Q: What surface of the target does this binder cover?

A: The target is a thioredoxin-like protein from Agaricomycetes. A helical, 63-residue minibinder lies across its N-terminal segment, a neighbouring helix and a loop, where aromatic and acidic side chains mix. All structures and binding effects here are computed, not measured, and may be mistaken.

Q: The target sequence is: MFSAFNRTIPQLSIFHNTQSSSSKEALRLLQNALTVAQQNKAPLKFNLEVINDQPPTSDQLRTIQSYIKPSSPASPSPSIFISSHPTSDVQPNTIDDVVKLAKSNPNALKWPIVVDWDAGKAVVGNLQGVKSMLEEMRKEQTE

The binder starts as: SRAFRRFDRIYYRLLRFRFRIRRYLRENPGNGGNPFLERLYEILQRIMRPFHRIYQALRAADQ

Computed backbone of the complex, before any changes:
Amino acid sequence: MFSAFNRTIPQLSIFHNTQSSSSKEALRLLQNALTVAQQNKAPLKFNLEVINDQPPTSDQLRTIQSYIKPSSPASPSPSIFISSHPTSDVQPNTIDDVVKLAKSNPNALKWPIVVDWDAGKAVVGNLQGVKSMLEEMRKEQTE
Amino acid sequence: SRAFRRFDRIYYRLLRFRFRIRRYLRENPGNGGNPFLERLYEILQRIMRPFHRIYQALRAADQ
């Protein structure tokens, strides 16, 4: 295994919607993982940046997009960031369209967006995906 | 703020480049690795870490 993957503390960010219950739960899971002594397991080691009610920048979204389906030759559609909620009727063609939509209607985004910038992993509006990300990190840190 | 947008663009382009290296190394471990790419990845991690802190400070100031 390439040892440099294990030598740094991962830098994680959560793009948190303070009005979203799934976003609150994801934040809770991430914070508990840092203080898991209550569960008889060593806490995970990572730095967590909490970004409240601010969407990612266009360059952050392009980076997150590149993390999703990394083995695919085609980049996933910018619509992966857009909620399928009934009040969202715009289908973006570009990442810049996503940013414009998020500024005018923050609830059009899928929240939360959780990113591990070092491992190149991202989860967009998927609480089970956040749980999986934490389990993968635990396996890597307990080896 | 124009400085923030320029920094944001450069930093995240470097991050995407670093990720492509990491992905390649992860997908190609069984042939003894690639020592040049491993070294490049280590150097990038080292030099980019202080800029991450600078980015966070610029983002907070821009808000």
């Amino acid at each position: 295994m390439f040892s440099a993957f294990n030598r740094t503390i991962p830098q994680l960010s959560i793009f948190h919607n303070t009005q979203s219950s799934s976003s609150k739960e994801a934040l809770r899971l991430l914070q508990n993982a840092l203080t898991v002594a209550q569960q008889n397991k060593a806490p995970l080691k990572f730095n967590l940046e909490v970004i409240n009610d601010q969407p990612p920048t266009s360059d952050q979204l392009r980076t997150i997009q590149s993390y999703i389906k990394p083995s695919s030759p085609a980049s996933p559609s910018p619509s992966i960031f857009i909620s399928s909620h009934p009040t969202s009727d715009v289908q973006p063609n570009t990442i810049d369209d996503v940013v414009k939509l998020a500024k005018s209607n923050p609830n059009a985004l899928k929240w939360p967006i959780v990113v591990d910038w070092d491992a190149g992993k991202a989860v967009v509006g998927n609480l089970q995906g956040v749980k999986s990300m934490l389990e993968e990190m635990r396996k890597e840190q307990t080896e | 703020s124009r400085a923030f947008r320029r920094f944001d663009r450069i930093y995240y382009r470097l991050l995407r480049f670093r990720f492509r290296i990491r992905r390649y190394l992860r997908e190609n471990p069984g042939n003894g690795g690639n020592p040049f790419l491993e070294r490049l990845y280590e150097i990038l991690q080292r030099i980019m870490r202080p800029f991450h802190r600078i980015y966070q400070a610029l983002r907070a100031a821009d808000q």

With that as the incumbent, what do the binder swaps Q45->T and R59->I do?

A: Q45 grazes target A4, T8 and D118, while R59 rests on target I51. The variant is inferior by the score. It has no reliable pose, and neither swap can be singled out.

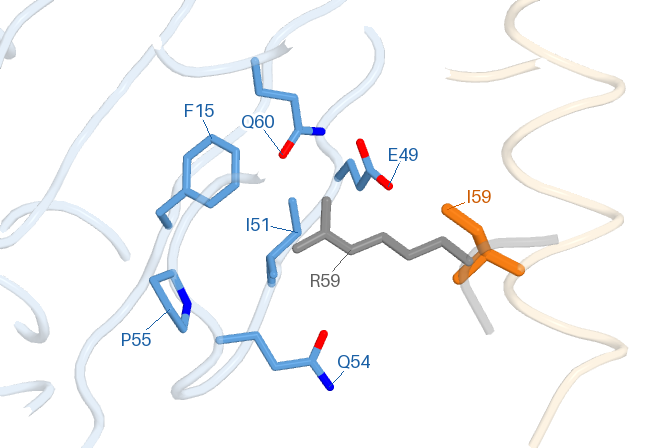
R59->I near target E49, I51 and Q54, with the old side chain gray, the new one orange and target residues blue. In every panel, a dashed line is a polar contact in that particular model; the text follows the consensus of the predictions, so the two can differ.

Q: What about R16->L?

A: R16 lies against target R62 and T63, hydrogen bonding to T63 and the backbone of target D59. The modelled interaction gets much weaker. No dependable pose emerges, but leucine's side chain cannot make those bonds, which may explain the loss.

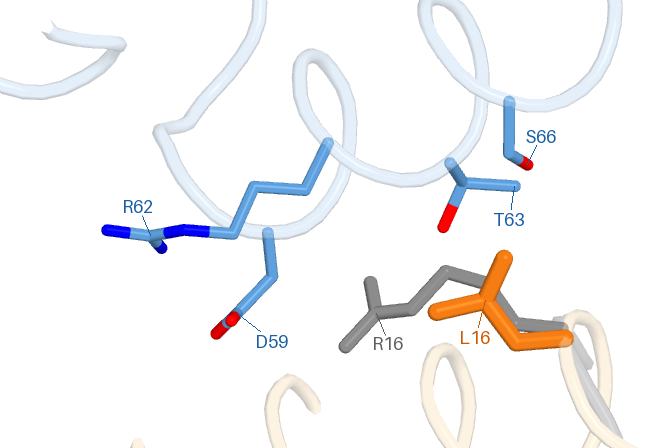
R16->L beside target D59, R62 and T63.

Q: And F4->Y?

A: Binder F4 has no lasting contact with the target. Adding the hydroxyl is predicted to diminish binding and leaves the placement uncertain. The contacts do not explain why.

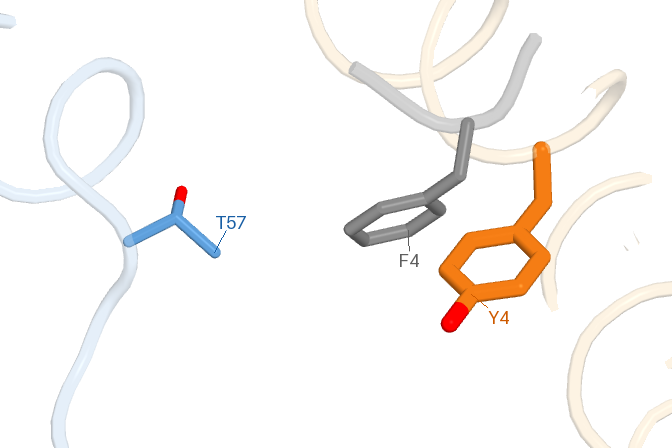
F4->Y with target T57.

Q: How does R49->I fare?

A: R49 only brushes target T8, I9, Q11 and D118. This variant is expected to be a weaker binder, with no settled pose. Losing a positive charge near the acidic D118 could matter.

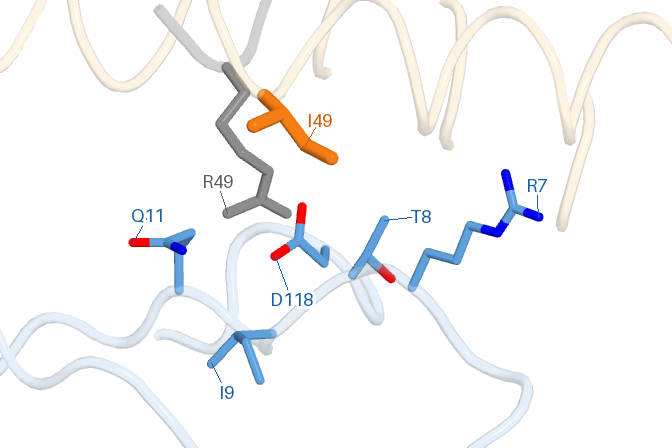
R49->I near target T8, I9, Q11 and D118.

Q: What does R59->F do?

A: It replaces the arginine leaning on target I51, and the modelled interaction gets weaker. The pose is uncertain, but a hydrophobic ring may suit this area poorly, since target E49 and Q54 are polar.

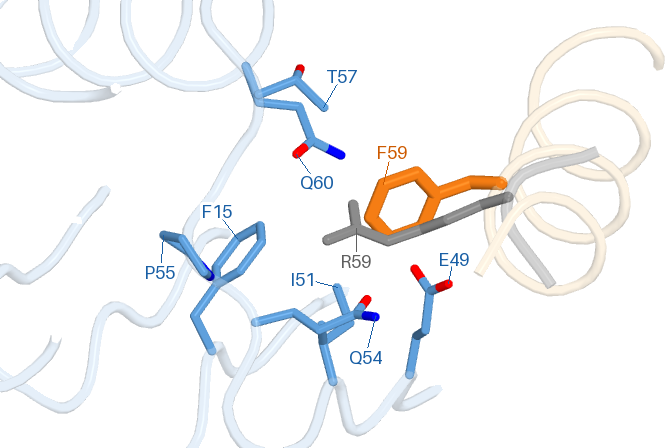
R59->F near target E49, I51 and Q54.

Q: Suppose R16->E comes with E27->H?

A: R16 hydrogen bonds to target D59 and T63, whereas E27 has no steady partner. The pair is predicted to diminish binding sharply and cannot be placed reliably. Glutamate might be repelled by D59, though its effect is not isolated.

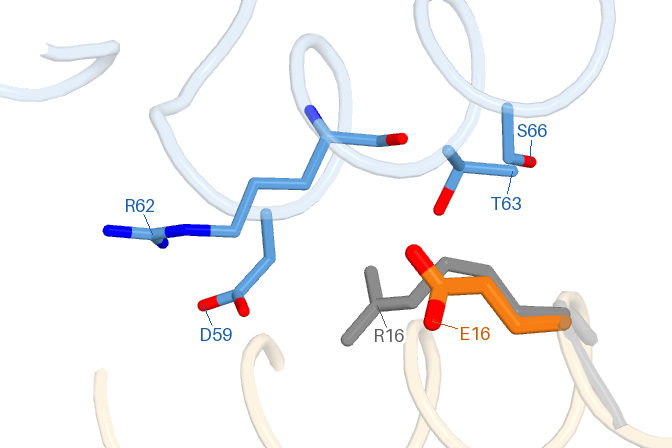
R16->E, overlaid on the earlier design's pose, beside target D59, R62 and T63.

Q: And Y12->F with R16->S?

A: Y12 sits against target D59, Q60, T63 and W117 and hydrogen bonds to Q60; R16 bonds to the same target helix. By the score, the variant is inferior, and its pose is unresolved. Lost hydrogen bonds at either position could be responsible.

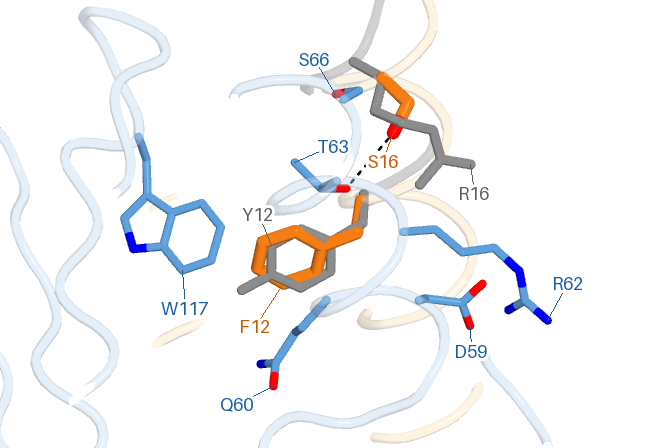
Y12->F and R16->S among target D59, Q60, T63 and W117.

Q: What happens with E42->Q?

A: E42 touches target A4. A weaker binder is expected, without a trustworthy pose. Glutamine keeps the size but drops the charge, and contact with an alanine does not explain why that matters.

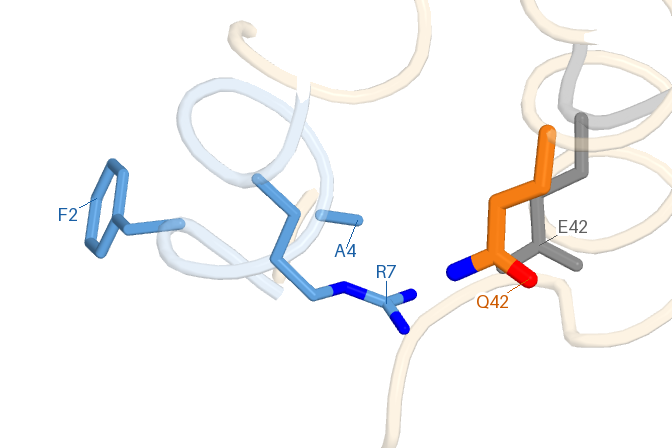
E42->Q near target F2, A4 and R7.

Q: How about F19->S?

A: F19 presses against target Y67 and G120. The swap is predicted to diminish binding. The placement is unclear, but small, polar serine probably covers this patch poorly.

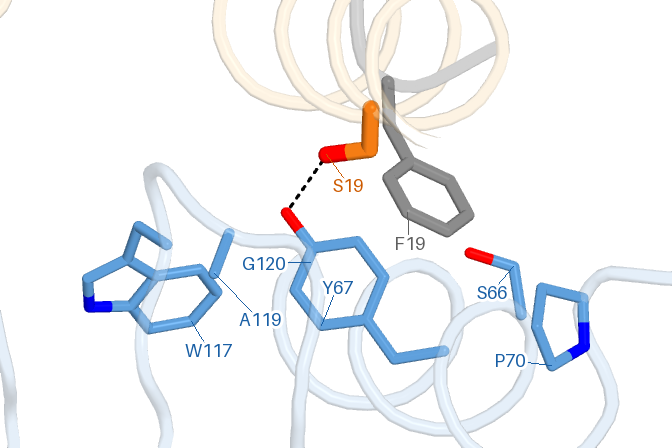
F19->S facing target Y67 and G120.

Q: And R16->A?

A: R16 again starts against target D59, R62 and T63. The variant is far inferior by the score, with no reliable pose. Since leucine also fares badly, arginine's reach and polar tip seem important.

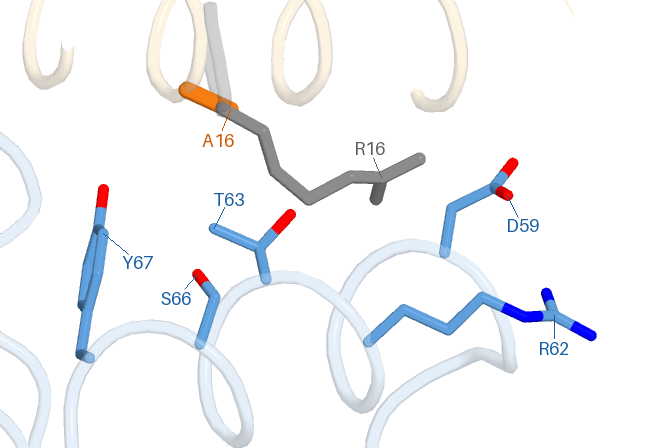
R16->A beside target D59, R62 and T63.

Q: What does F19->V give?

A: The ring being replaced rests on target Y67 and G120. The modelled interaction gets stronger, and this variant becomes the incumbent.

Valine keeps both partners. Binder R23 gains a hydrogen bond to the target's G120 backbone, and binder R26 meets target F5. Meanwhile, binder D8 stops packing against target T57, and binder R16 loses target R62 and its backbone bond to target D59. A smaller side chain that stays hydrophobic may let the helix settle differently.

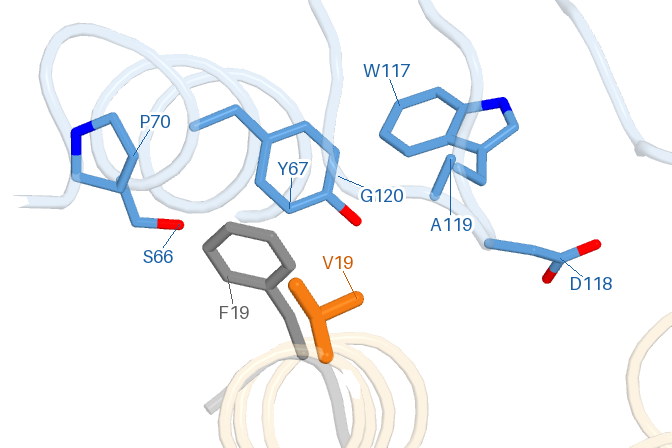
F19->V facing target Y67 and G120.

Q: From there, what about R22->W?

A: R22 lies along target F5 and A119. The variant is expected to be a weaker binder. Tryptophan keeps those partners and binder R16 regains target R62, but binder Y41 and E42 lose target A4 and F2, respectively. The bulky ring may nudge the binder's second helix.

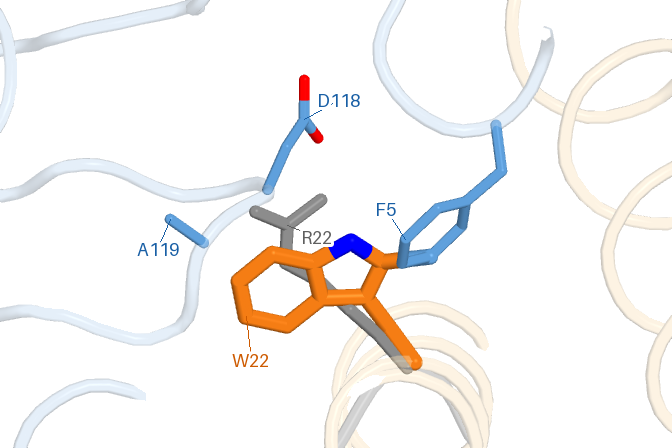
R22->W beside target F5, D118 and A119.

Q: And F51->M together with R59->K?

A: Binder F51 has no steady target contact, and R59 now only skims target F15, E49, I51, Q54 and Q60. The pair is superior by the score, so both swaps join the incumbent.

K59 forms a salt bridge with target E49, M51 makes no lasting contact, and binder H52 leaves target Q11. The bridge is a plausible reason, and one unavailable to isoleucine or phenylalanine, but methionine could also contribute.

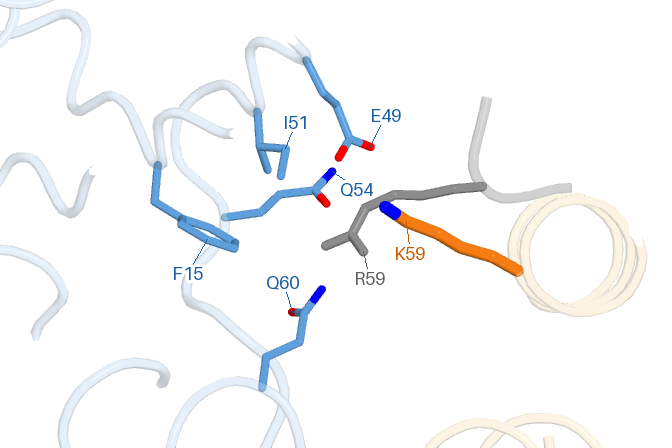
R59->K near target E49, I51 and Q54.

Q: How does R22->T compare?

A: R22 still spans target F5 and A119. The modelled interaction gets much weaker. Threonine keeps F5 but loses A119, probably for lack of reach. Together with the tryptophan result, this suggests a site for a long, flexible side chain, perhaps helped by positive charge near target D118.

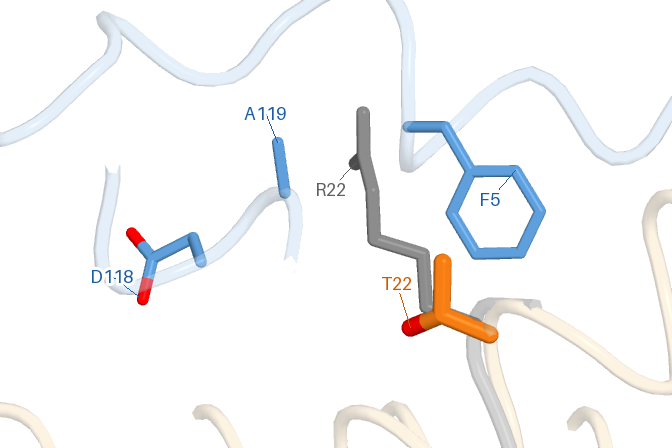
R22->T beside target F5, D118 and A119.

Q: What about D8->E?

A: Binder D8 hydrogen bonds to target T57, close to the like-charged target D59. The swap is predicted to boost binding and enters the incumbent. E8 keeps the bond and nestles against both residues. Its extra methylene seems to improve packing, although the negative charges remain close.

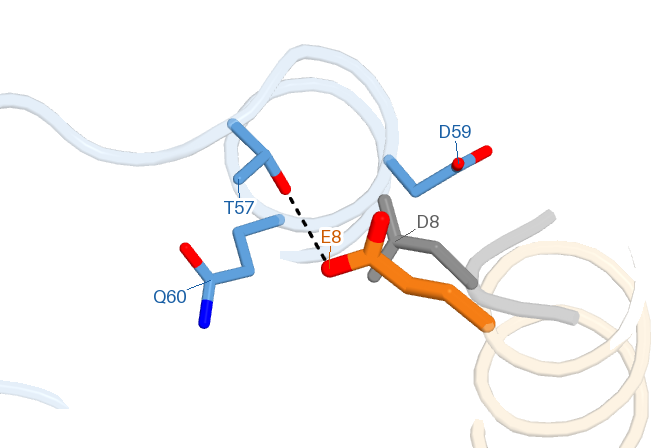
D8->E beside target T57 and D59.

Q: And L15->E?

A: Binder L15 rests on target W117. A much weaker binder is expected. Glutamate merely grazes target Y67 and W117, probably because a carboxylate suits this aromatic patch poorly. Binder R18 gains hydrogen bonds to the target backbone at W117 and D118, plus packing against D118. However, binder L25 and R26 lose target F5, and binder E38 loses target F2.

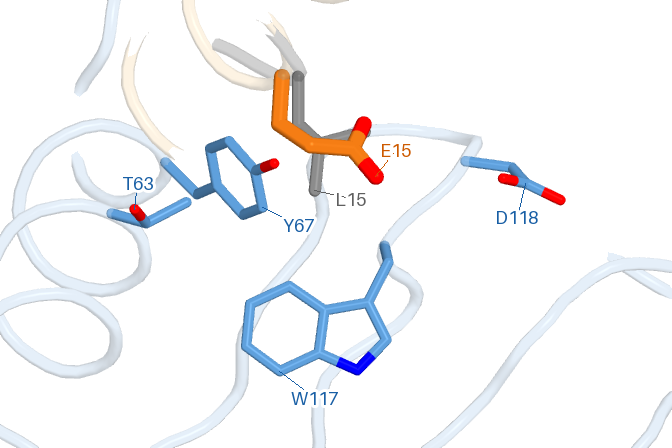
L15->E near target Y67, W117 and D118.

Q: What do E8->L and R26->G do together?

A: E8 contacts target T57 and D59, while R26 touches target F5 and forms a salt bridge with target E140. The variant is inferior by the score.

Neither new residue holds a target contact. Binder Y41 and E42 lose target F2, although binder P29 reaches it and binder Y55 hydrogen bonds to target E49. Lost polar contacts or glycine's tendency to loosen helices could be responsible, and the two swaps cannot be separated.

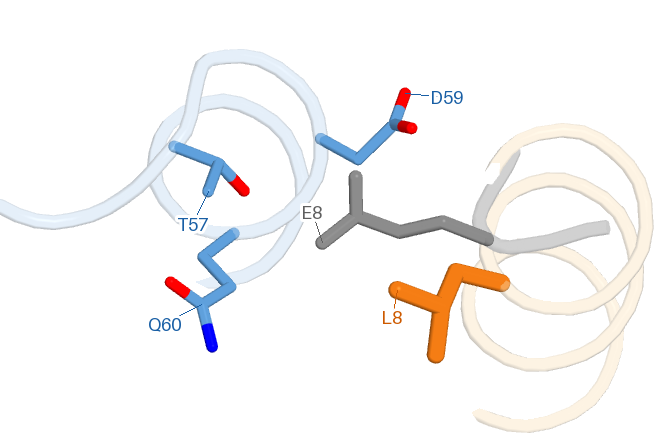
E8->L beside target T57 and D59.

Q: Which design comes out best overall?

A: The incumbent carrying D8->E, F19->V, F51->M and R59->K. It is far superior to the start by the score, and its interface is confidently predicted.

Its sequence is: SRAFRRFERIYYRLLRFRVRIRRYLRENPGNGGNPFLERLYEILQRIMRPMHRIYQALKAADQ

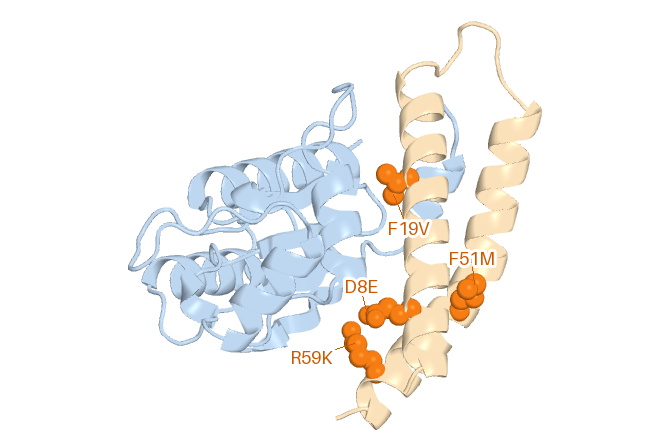
The final complex, with the target pale blue, the binder pale orange and side chains that differ from the start as orange spheres.

Q: What does this target want from a binder?

A: The predictions favor a first helix with hydrophobic side chains at its centre: leucine at binder position 15 against target W117, and compact valine at 19 against target Y67 and G120. Long arginines flank them, with R16 bonding to target T63 and R22 spanning target F5 and A119.

Around that centre, the model favors glutamate at binder position 8 for target T57. Binder Y12 hydrogen bonds to target Q60, and binder R9, R18, R26 and K59 pair with target D59, D118, E140 and E49, respectively, though no variant isolates their contributions. Binder L25, E38, Y41 and E42 cover target F2.

The predictions disfavor replacing binder R16, or placing an acid at 15, serine at 19, a short or bulky residue at 22, or phenylalanine at 59. They also favor retaining binder F4, E42 and R49 over the alternatives tried, so sparse contact does not make a position free to change.